Designing a minibinder against a DUF2229 domain-containing protein

The target is a DUF2229 domain-containing protein from Bacillota, possibly a single domain of it. Its binding site combines an aromatic helical surface with a hydrophobic loop, bordered by lysines.

Target sequence: MKVTFPYMGTSNIVFRSVMEELGHEVVVKKPSKRTLSLGTEYAPEFACIPFKILLGTYLEALEEGADLIVTSGGRGPCRAGHYAQLQEKILRDLGYDFEMVVFEALTDSFKDFFGNIRRVAGSDLSWWQIFKLIKKEWYRLMVLDDIERLTHKVRPRELEKGMTTKAFNKAQKIVAVAETEEEITRAKEKSLDLVNDVPQDINYEPLKIGIIGEIYVVLEPFANLELERTLGEMGVEVDRSIYLTGWTKDHTFFLPKKDEVEEAAKPYLDQLVGGHGLDSVGNTILYAQDGFDGVIQLAPFTCIPEIVAKSILPEVSKDWNIPFLTIFLDEKTGKAGVTTRLEAFVDLIAKKRDKARDRIS

Starting minibinder, 87 residues: NKMGKLAERLQDMAIDLQFVIGMKREDEGLDDDEEDLSEDLRELLSLLVRLYKLIYKYQDDDVEEDEEDEEEIEEIEEIDLKIAKEL

Structure prediction before any mutation:
Amino acid sequence: MKVTFPYMGTSNIVFRSVMEELGHEVVVKKPSKRTLSLGTEYAPEFACIPFKILLGTYLEALEEGADLIVTSGGRGPCRAGHYAQLQEKILRDLGYDFEMVVFEALTDSFKDFFGNIRRVAGSDLSWWQIFKLIKKEWYRLMVLDDIERLTHKVRPRELEKGMTTKAFNKAQKIVAVAETEEEITRAKEKSLDLVNDVPQDINYEPLKIGIIGEIYVVLEPFANLELERTLGEMGVEVDRSIYLTGWTKDHTFFLPKKDEVEEAAKPYLDQLVGGHGLDSVGNTILYAQDGFDGVIQLAPFTCIPEIVAKSILPEVSKDWNIPFLTIFLDEKTGKAGVTTRLEAFVDLIAKKRDKARDRIS
Amino acid sequence: NKMGKLAERLQDMAIDLQFVIGMKREDEGLDDDEEDLSEDLRELLSLLVRLYKLIYKYQDDDVEEDEEDEEEIEEIEEIDLKIAKEL
């Protein structure tokens, strides 16, 4: 079949590989201004930017003859899956004919989860073949995450602006074409070397900023206006609090809920109405404990968990002595305006660090 | 990270087992309520918590085993309630 799926950061490489190995033709493109414009045209006016980008992605794929949409459901802290039913209705009302497979968490139903895997995989593959494919592609995703973490450390130290991004783009291509676990391991080694070989000022001590917020906006550079690259090229070391691998473990499988993030947020639990905003509050505290200079919260305007977190973060910031900046994003948010806000925030935390160093000296 | 890399390996094994359980149940056409699925998942969770308890004992000077045991019990009870709702 001709399949499309959400484009969300580096995970697009993994989902493409999975669908191609299952015998599908992939119809998905990196989100663009056209993608957002299409989604905005047909979405409810108050829909969040992840809803609009995903809808636009599906519209572009359907225009190119896609007949299968594979996406995740709404169970969990993100409401994007509740939107899948509305997105499907919008697309069918526009006259498109397609199959839609919506993955809910395994904790909702083993039968539905594995039944949906079989729907996408078809009848020709054994479960052992499917299991080996999923394990290999999970490893590929872990490798892409490791490379990206390294770019967060290298980019602020690069001697020539843009060289880390160039190395990262090459690394993604190298990892994308690997076919076996052994080839993925070799691709990892080559990719880490490529990024480490970027000429760097190893004596530079960058400011460190943690990134919290809503998973889609945090993970997808189009949605966050290339925030991580922008900060890195300003000499800031970023750390991303959310990766798809960790999120999937936390929200899909039956695992113990012993979670450092939840433990850190416990003193604020009364203010976390219905548990909303727990992750962002907890991660802010963990960043403070780890000596980070600041935190940036990224969210769409309509994200209830992040609105709740935003209301609490001033108290958390005071209690833990860590500055924060909240950036709410919509289809009208411009990169220049965000960059100006980032520059002001970086200047603020740089001055705070300089004052702290003066008291020591 | 207090959990450490050993705890991550245990989680990966537990995820693999959940896949094996789900794949076998799908092959046999079993609904979520046709076998004692909740008992298997409860046993898995209990084993994981006991192993984490040992890991934390050797990673940290402070002993917080009572708090971890309480959290494990709460998580097991929550999983049982969720599975019961699916039945």

The binder's first helix lies across target F110, F114, W127 and F131, and all three of its helices meet the target loop running from F253 to K258. All structures and binding effects described here are computed rather than measured. Each variant is made from, and compared with, the running best, initially the starting design.

1. Problem: If E86->K were the only difference from the running best, would predicted binding remain the same? Solution: Yes, roughly. In helix 3, E86 only grazes target T107, whereas lysine hydrogen-bonds to that residue's backbone and rests against target F254. Gains and losses elsewhere may offset these additions, and E86 stays.

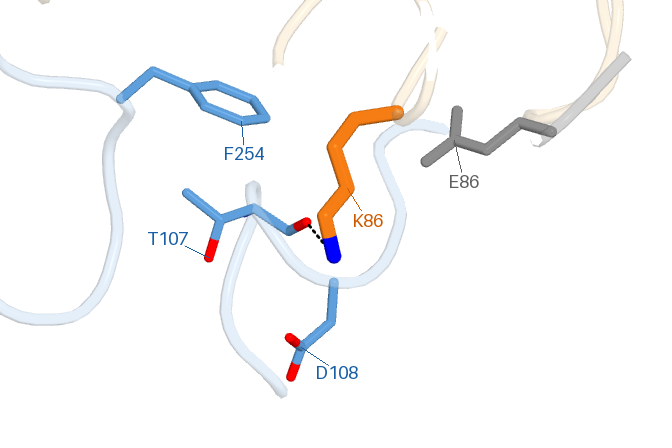
E86->K near target T107, D108 and F254, with the old binder overlaid on the new pose, the old side chain gray, the new one orange and target residues blue. The close-ups each come from a single predicted structure, whose polar contacts are dashed; the description keeps to bonds found in a majority of the models.

2. Problem: If D32->K were made, would modelled binding suffer? Solution: Yes, severely. From a binder loop, D32 hydrogen-bonds to target S109 and the backbone of F110 and K111. Lysine loses these bonds and only brushes K111. Aspartate probably caps the start of this target helix by accepting bonds from its exposed amides, which a lysine side chain cannot do. D32 is retained.

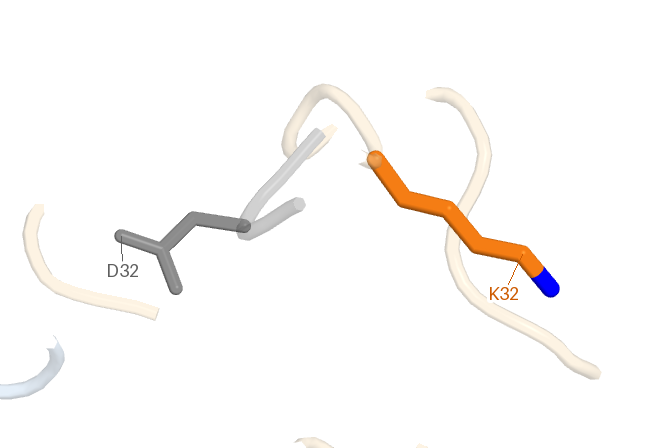
D32->K, with the old binder overlaid on the new pose and no target residue close enough to draw.

3. Problem: What consequence does R42->K have for binding? Solution: Predicted binding becomes stronger. Neither side chain at this helix 2 position touches the target steadily. Elsewhere, binder R25, Y52 and I55 gain contact with target F110, F254 and P256, respectively, while other contacts lapse. Similar shifts bring no benefit in variant 1, so the contacts do not explain the gain. K42 joins the running best.

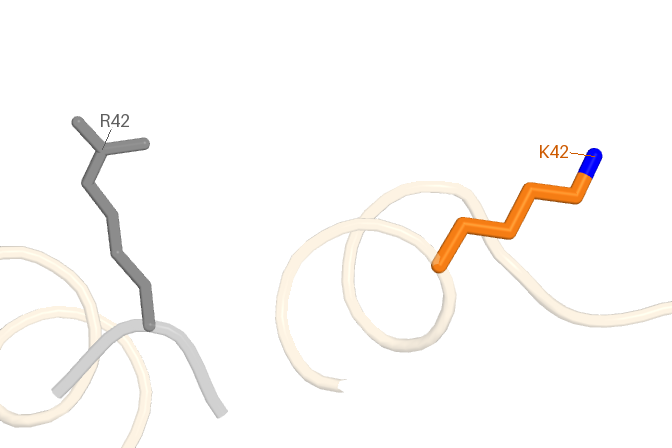
R42->K, shown with the old binder superimposed on the new pose and no target residue nearby.

4. Problem: If E26->S were the only change, would computed binding remain the same? Solution: No, it would decrease. In helix 1, E26 lies against target F114 and W127. Serine keeps only W127, suggesting that it is too short to cover this aromatic surface. Binder D27 regains a hydrogen bond to W127, apparently without compensating. E26 stays.

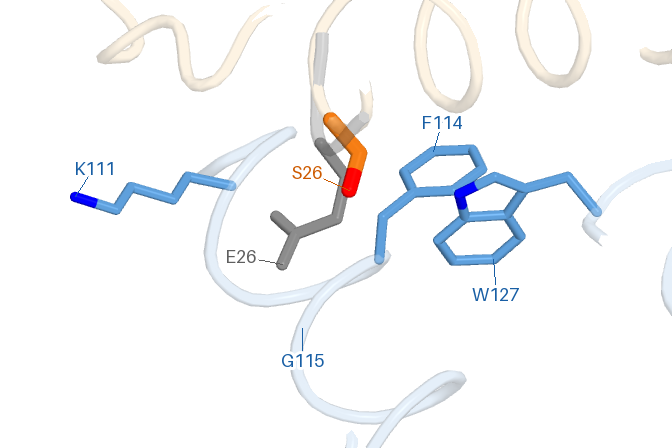
E26->S beside target K111, F114, G115 and W127.

5. Problem: If D16->V were made, would predicted binding suffer? Solution: No, it would hold about steady. In helix 1, D16 touches target F131 and forms a salt bridge with K135, while valine keeps only the F131 contact. The bridge may contribute little, or a new contact between binder L81 and F131 may make up for it. The substitution is not kept.

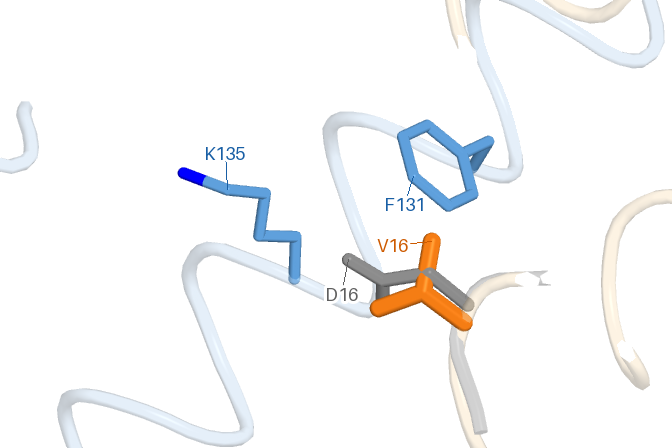
D16->V beside target F131 and K135.

6. Problem: What does E26->I do to binding? Solution: Modelled binding becomes much weaker. Isoleucine preserves contact with target F114 and W127 and also leans on K111, but binder I21 loses target F110 and binder Y52 loses target F254. Together with the serine result, this suggests that glutamate's flexible reach and negative charge near K111 suit the position better than hydrophobic bulk. E26 again stays.

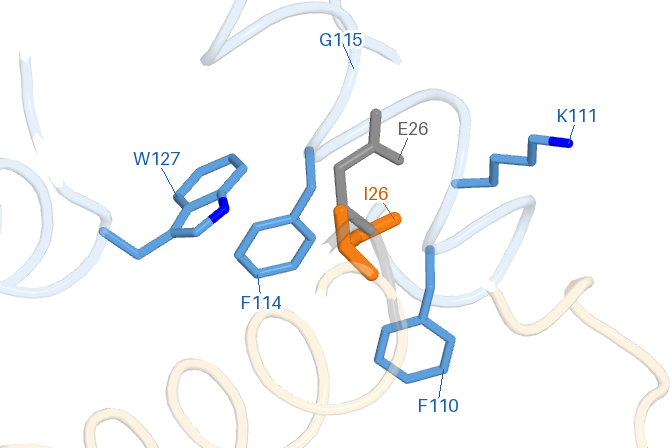
E26->I among target F110, K111, F114, G115 and W127.

7. Problem: If Q18->F were the only difference, would predicted binding remain the same? Solution: No, it would fall. Q18, in helix 1, touches target F254 and hydrogen-bonds to its backbone. Phenylalanine instead meets target L106, F110 and F253, while binder F19, I21 and Y52 lose aromatic contacts. The new packing probably cannot repay the lost hydrogen bond and the disturbed neighbors. Q18 is retained.

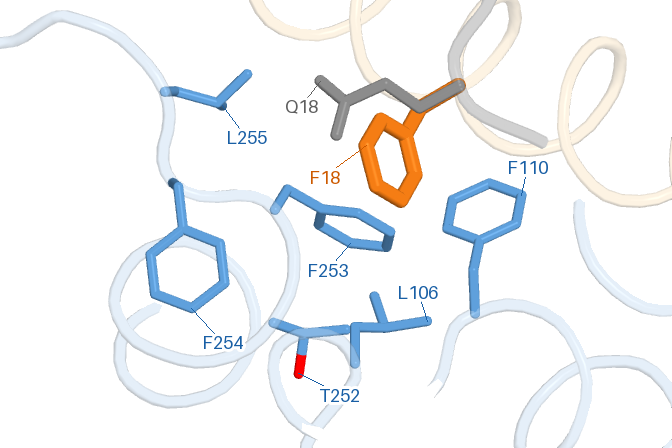
Q18->F among target L106, F110, F253, F254 and L255.

8. Problem: If L81->V were made, would computed binding suffer? Solution: No, it would stay about level. L81 reaches from helix 3 to target W128, whereas the shorter valine has no lasting contact. That interaction seems dispensable, although a new hydrogen bond between the backbone of binder K2 and target E260 could mask a cost. L81 remains.

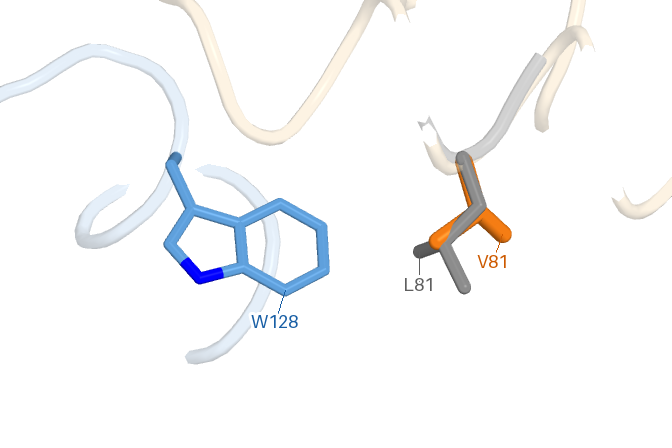
L81->V beside target W128.

9. Problem: What consequence does I21->L have for binding? Solution: Predicted binding becomes far weaker. I21, in helix 1, sits against target F110, which leucine scarcely reaches. Binder Y52 also loses target F254, and binder I55 and Y56 lose target P256. Since the side chains are isomers, branching probably matters, perhaps by affecting how the binder's helices sit together. I21 stays.

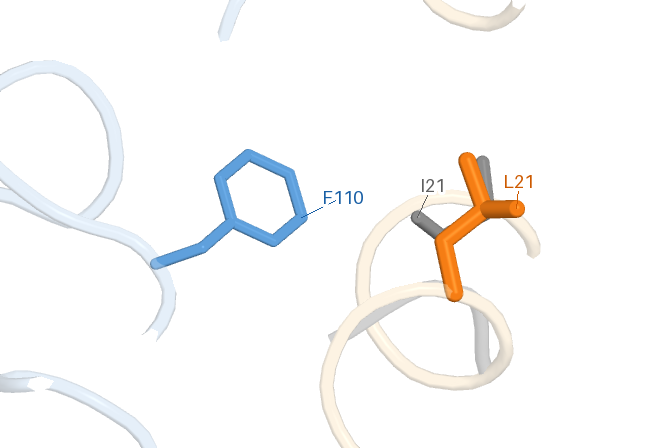
I21->L beside target F110.

10. Problem: If K85->E were the only change, would modelled binding remain the same? Solution: No, it would decrease. K85, in helix 3, lies against target W128, and glutamate gives up that contact. A long, positively charged side chain can pair favorably with a tryptophan ring, which may explain why an acid fares worse. K85 is retained.

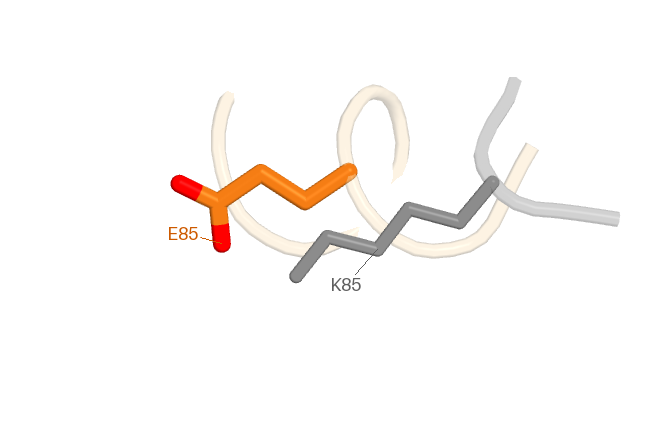
K85->E, with the old binder overlaid on the new pose and no target residue in range.

11. Problem: If M23->F were made, would predicted binding suffer? Solution: Yes, greatly. M23, in helix 1, nestles among target F114, W127 and F131. The variant cannot be placed reliably on the target, so its contacts are unknown. Plausibly, a rigid ring cannot fit where flexible methionine does. M23 stays.

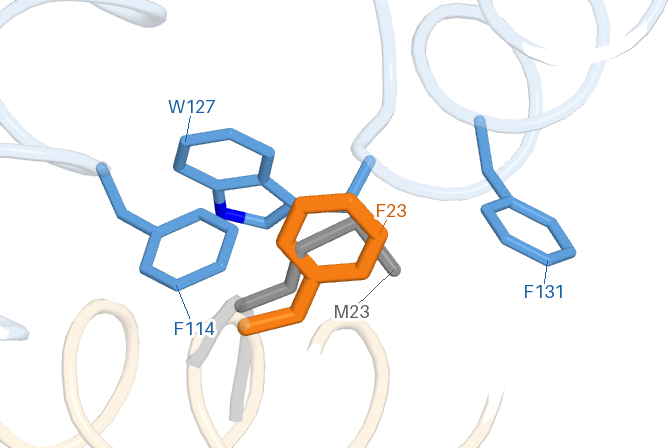
M23->F among target F114, W127 and F131.

12. Problem: How does D80->A affect binding? Solution: Computed binding becomes stronger. Neither residue at this helix 3 position makes lasting contact with the target. The backbone of binder K2 gains a hydrogen bond to target E260, but that also happens in variant 8 without benefit. Alanine may instead stabilize the helix and ease repulsion within this acidic stretch. A80 joins K42 in the running best.

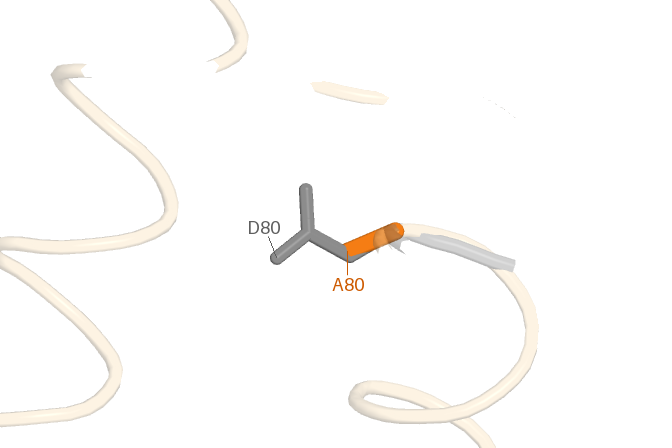
D80->A, with no target residue close enough to draw.

13. Problem: If D32->T were the only difference, would predicted binding remain the same? Solution: No, it would drop. Threonine loses the binder loop's hydrogen bonds to target S109, F110 and K111, and a salt bridge between binder E26 and K111 also disappears. As with lysine, the likely cause is the missing carboxylate, which a hydroxyl does not seem to replace. D32 remains.

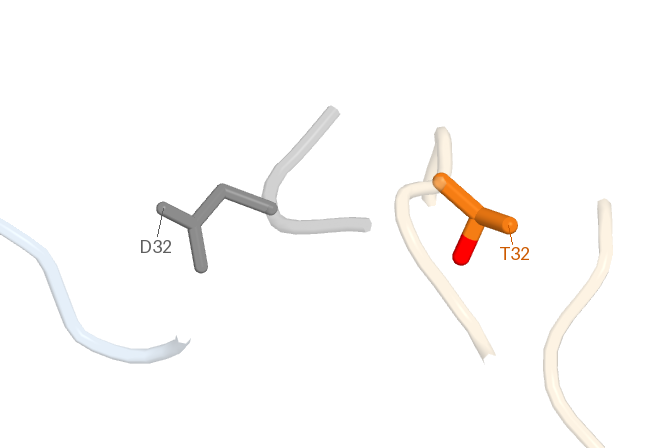
D32->T, with the old binder superimposed on the new pose and no target residue nearby.

14. Problem: If L6->I were made, would modelled binding suffer? Solution: No, it would hold roughly steady. Early in helix 1, neither side chain consistently touches the target, which may be why a change in branching is tolerated here. L6 stays.

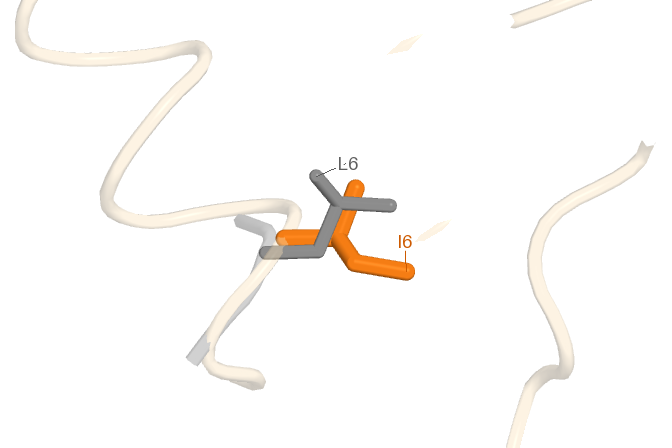
L6->I, with no target residue in range.

15. Problem: What consequence does K85->R have for binding? Solution: Essentially none is predicted. Arginine rests against target W128 as lysine does. Set beside the glutamate result, this suggests that either long, positive side chain serves. K85 is retained.

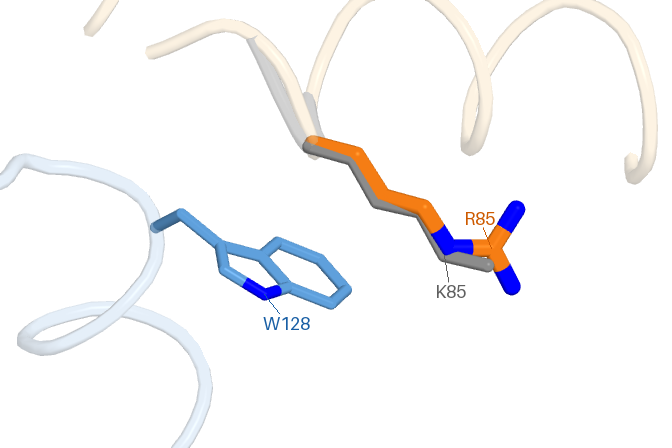
K85->R beside target W128.

The overall best design carries R42->K + D80->A. It is predicted to bind better than the start, and its interface is modelled with confidence.

Final sequence: NKMGKLAERLQDMAIDLQFVIGMKREDEGLDDDEEDLSEDLKELLSLLVRLYKLIYKYQDDDVEEDEEDEEEIEEIEEIALKIAKEL

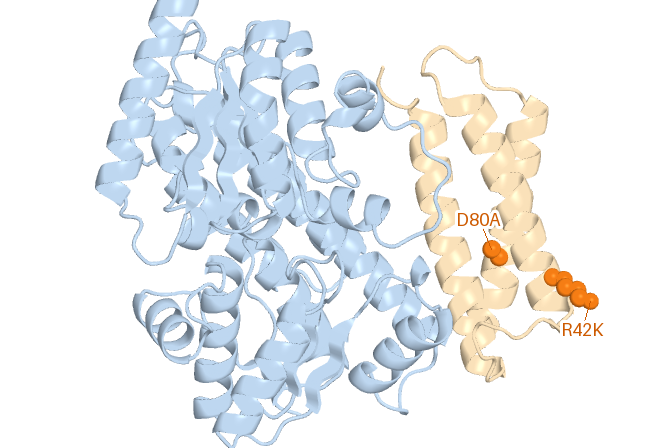
The final complex, with the target pale blue, the binder pale orange and the side chains from R42->K + D80->A as orange spheres.

The predictions favor a binder whose first helix closely fits the target's aromatic surface. That means flexible methionine at 23, beta-branched isoleucine at 21, glutamate at 26 near target K111, and glutamine at 18 to bond with the backbone of target F254. Binder I15 and F19 add hydrophobic contact, and Y52, I55 and Y56 cover target P256, though none of these is varied. Beyond helix 1, the predictions favor aspartate at 32 for the target backbone at F110 and K111, and lysine or arginine at 85 against target W128.

They disfavor phenylalanine at binder positions 18 and 23, leucine at 21, an acid at 85, and removing the carboxylate at 26 or 32. Positions 6, 16, 81 and 86 tolerate the substitutions tried. The predicted gains come from lysine at 42 and alanine at 80, neither in steady contact with the target, which argues for preserving the central contacts while refining the helices that support them.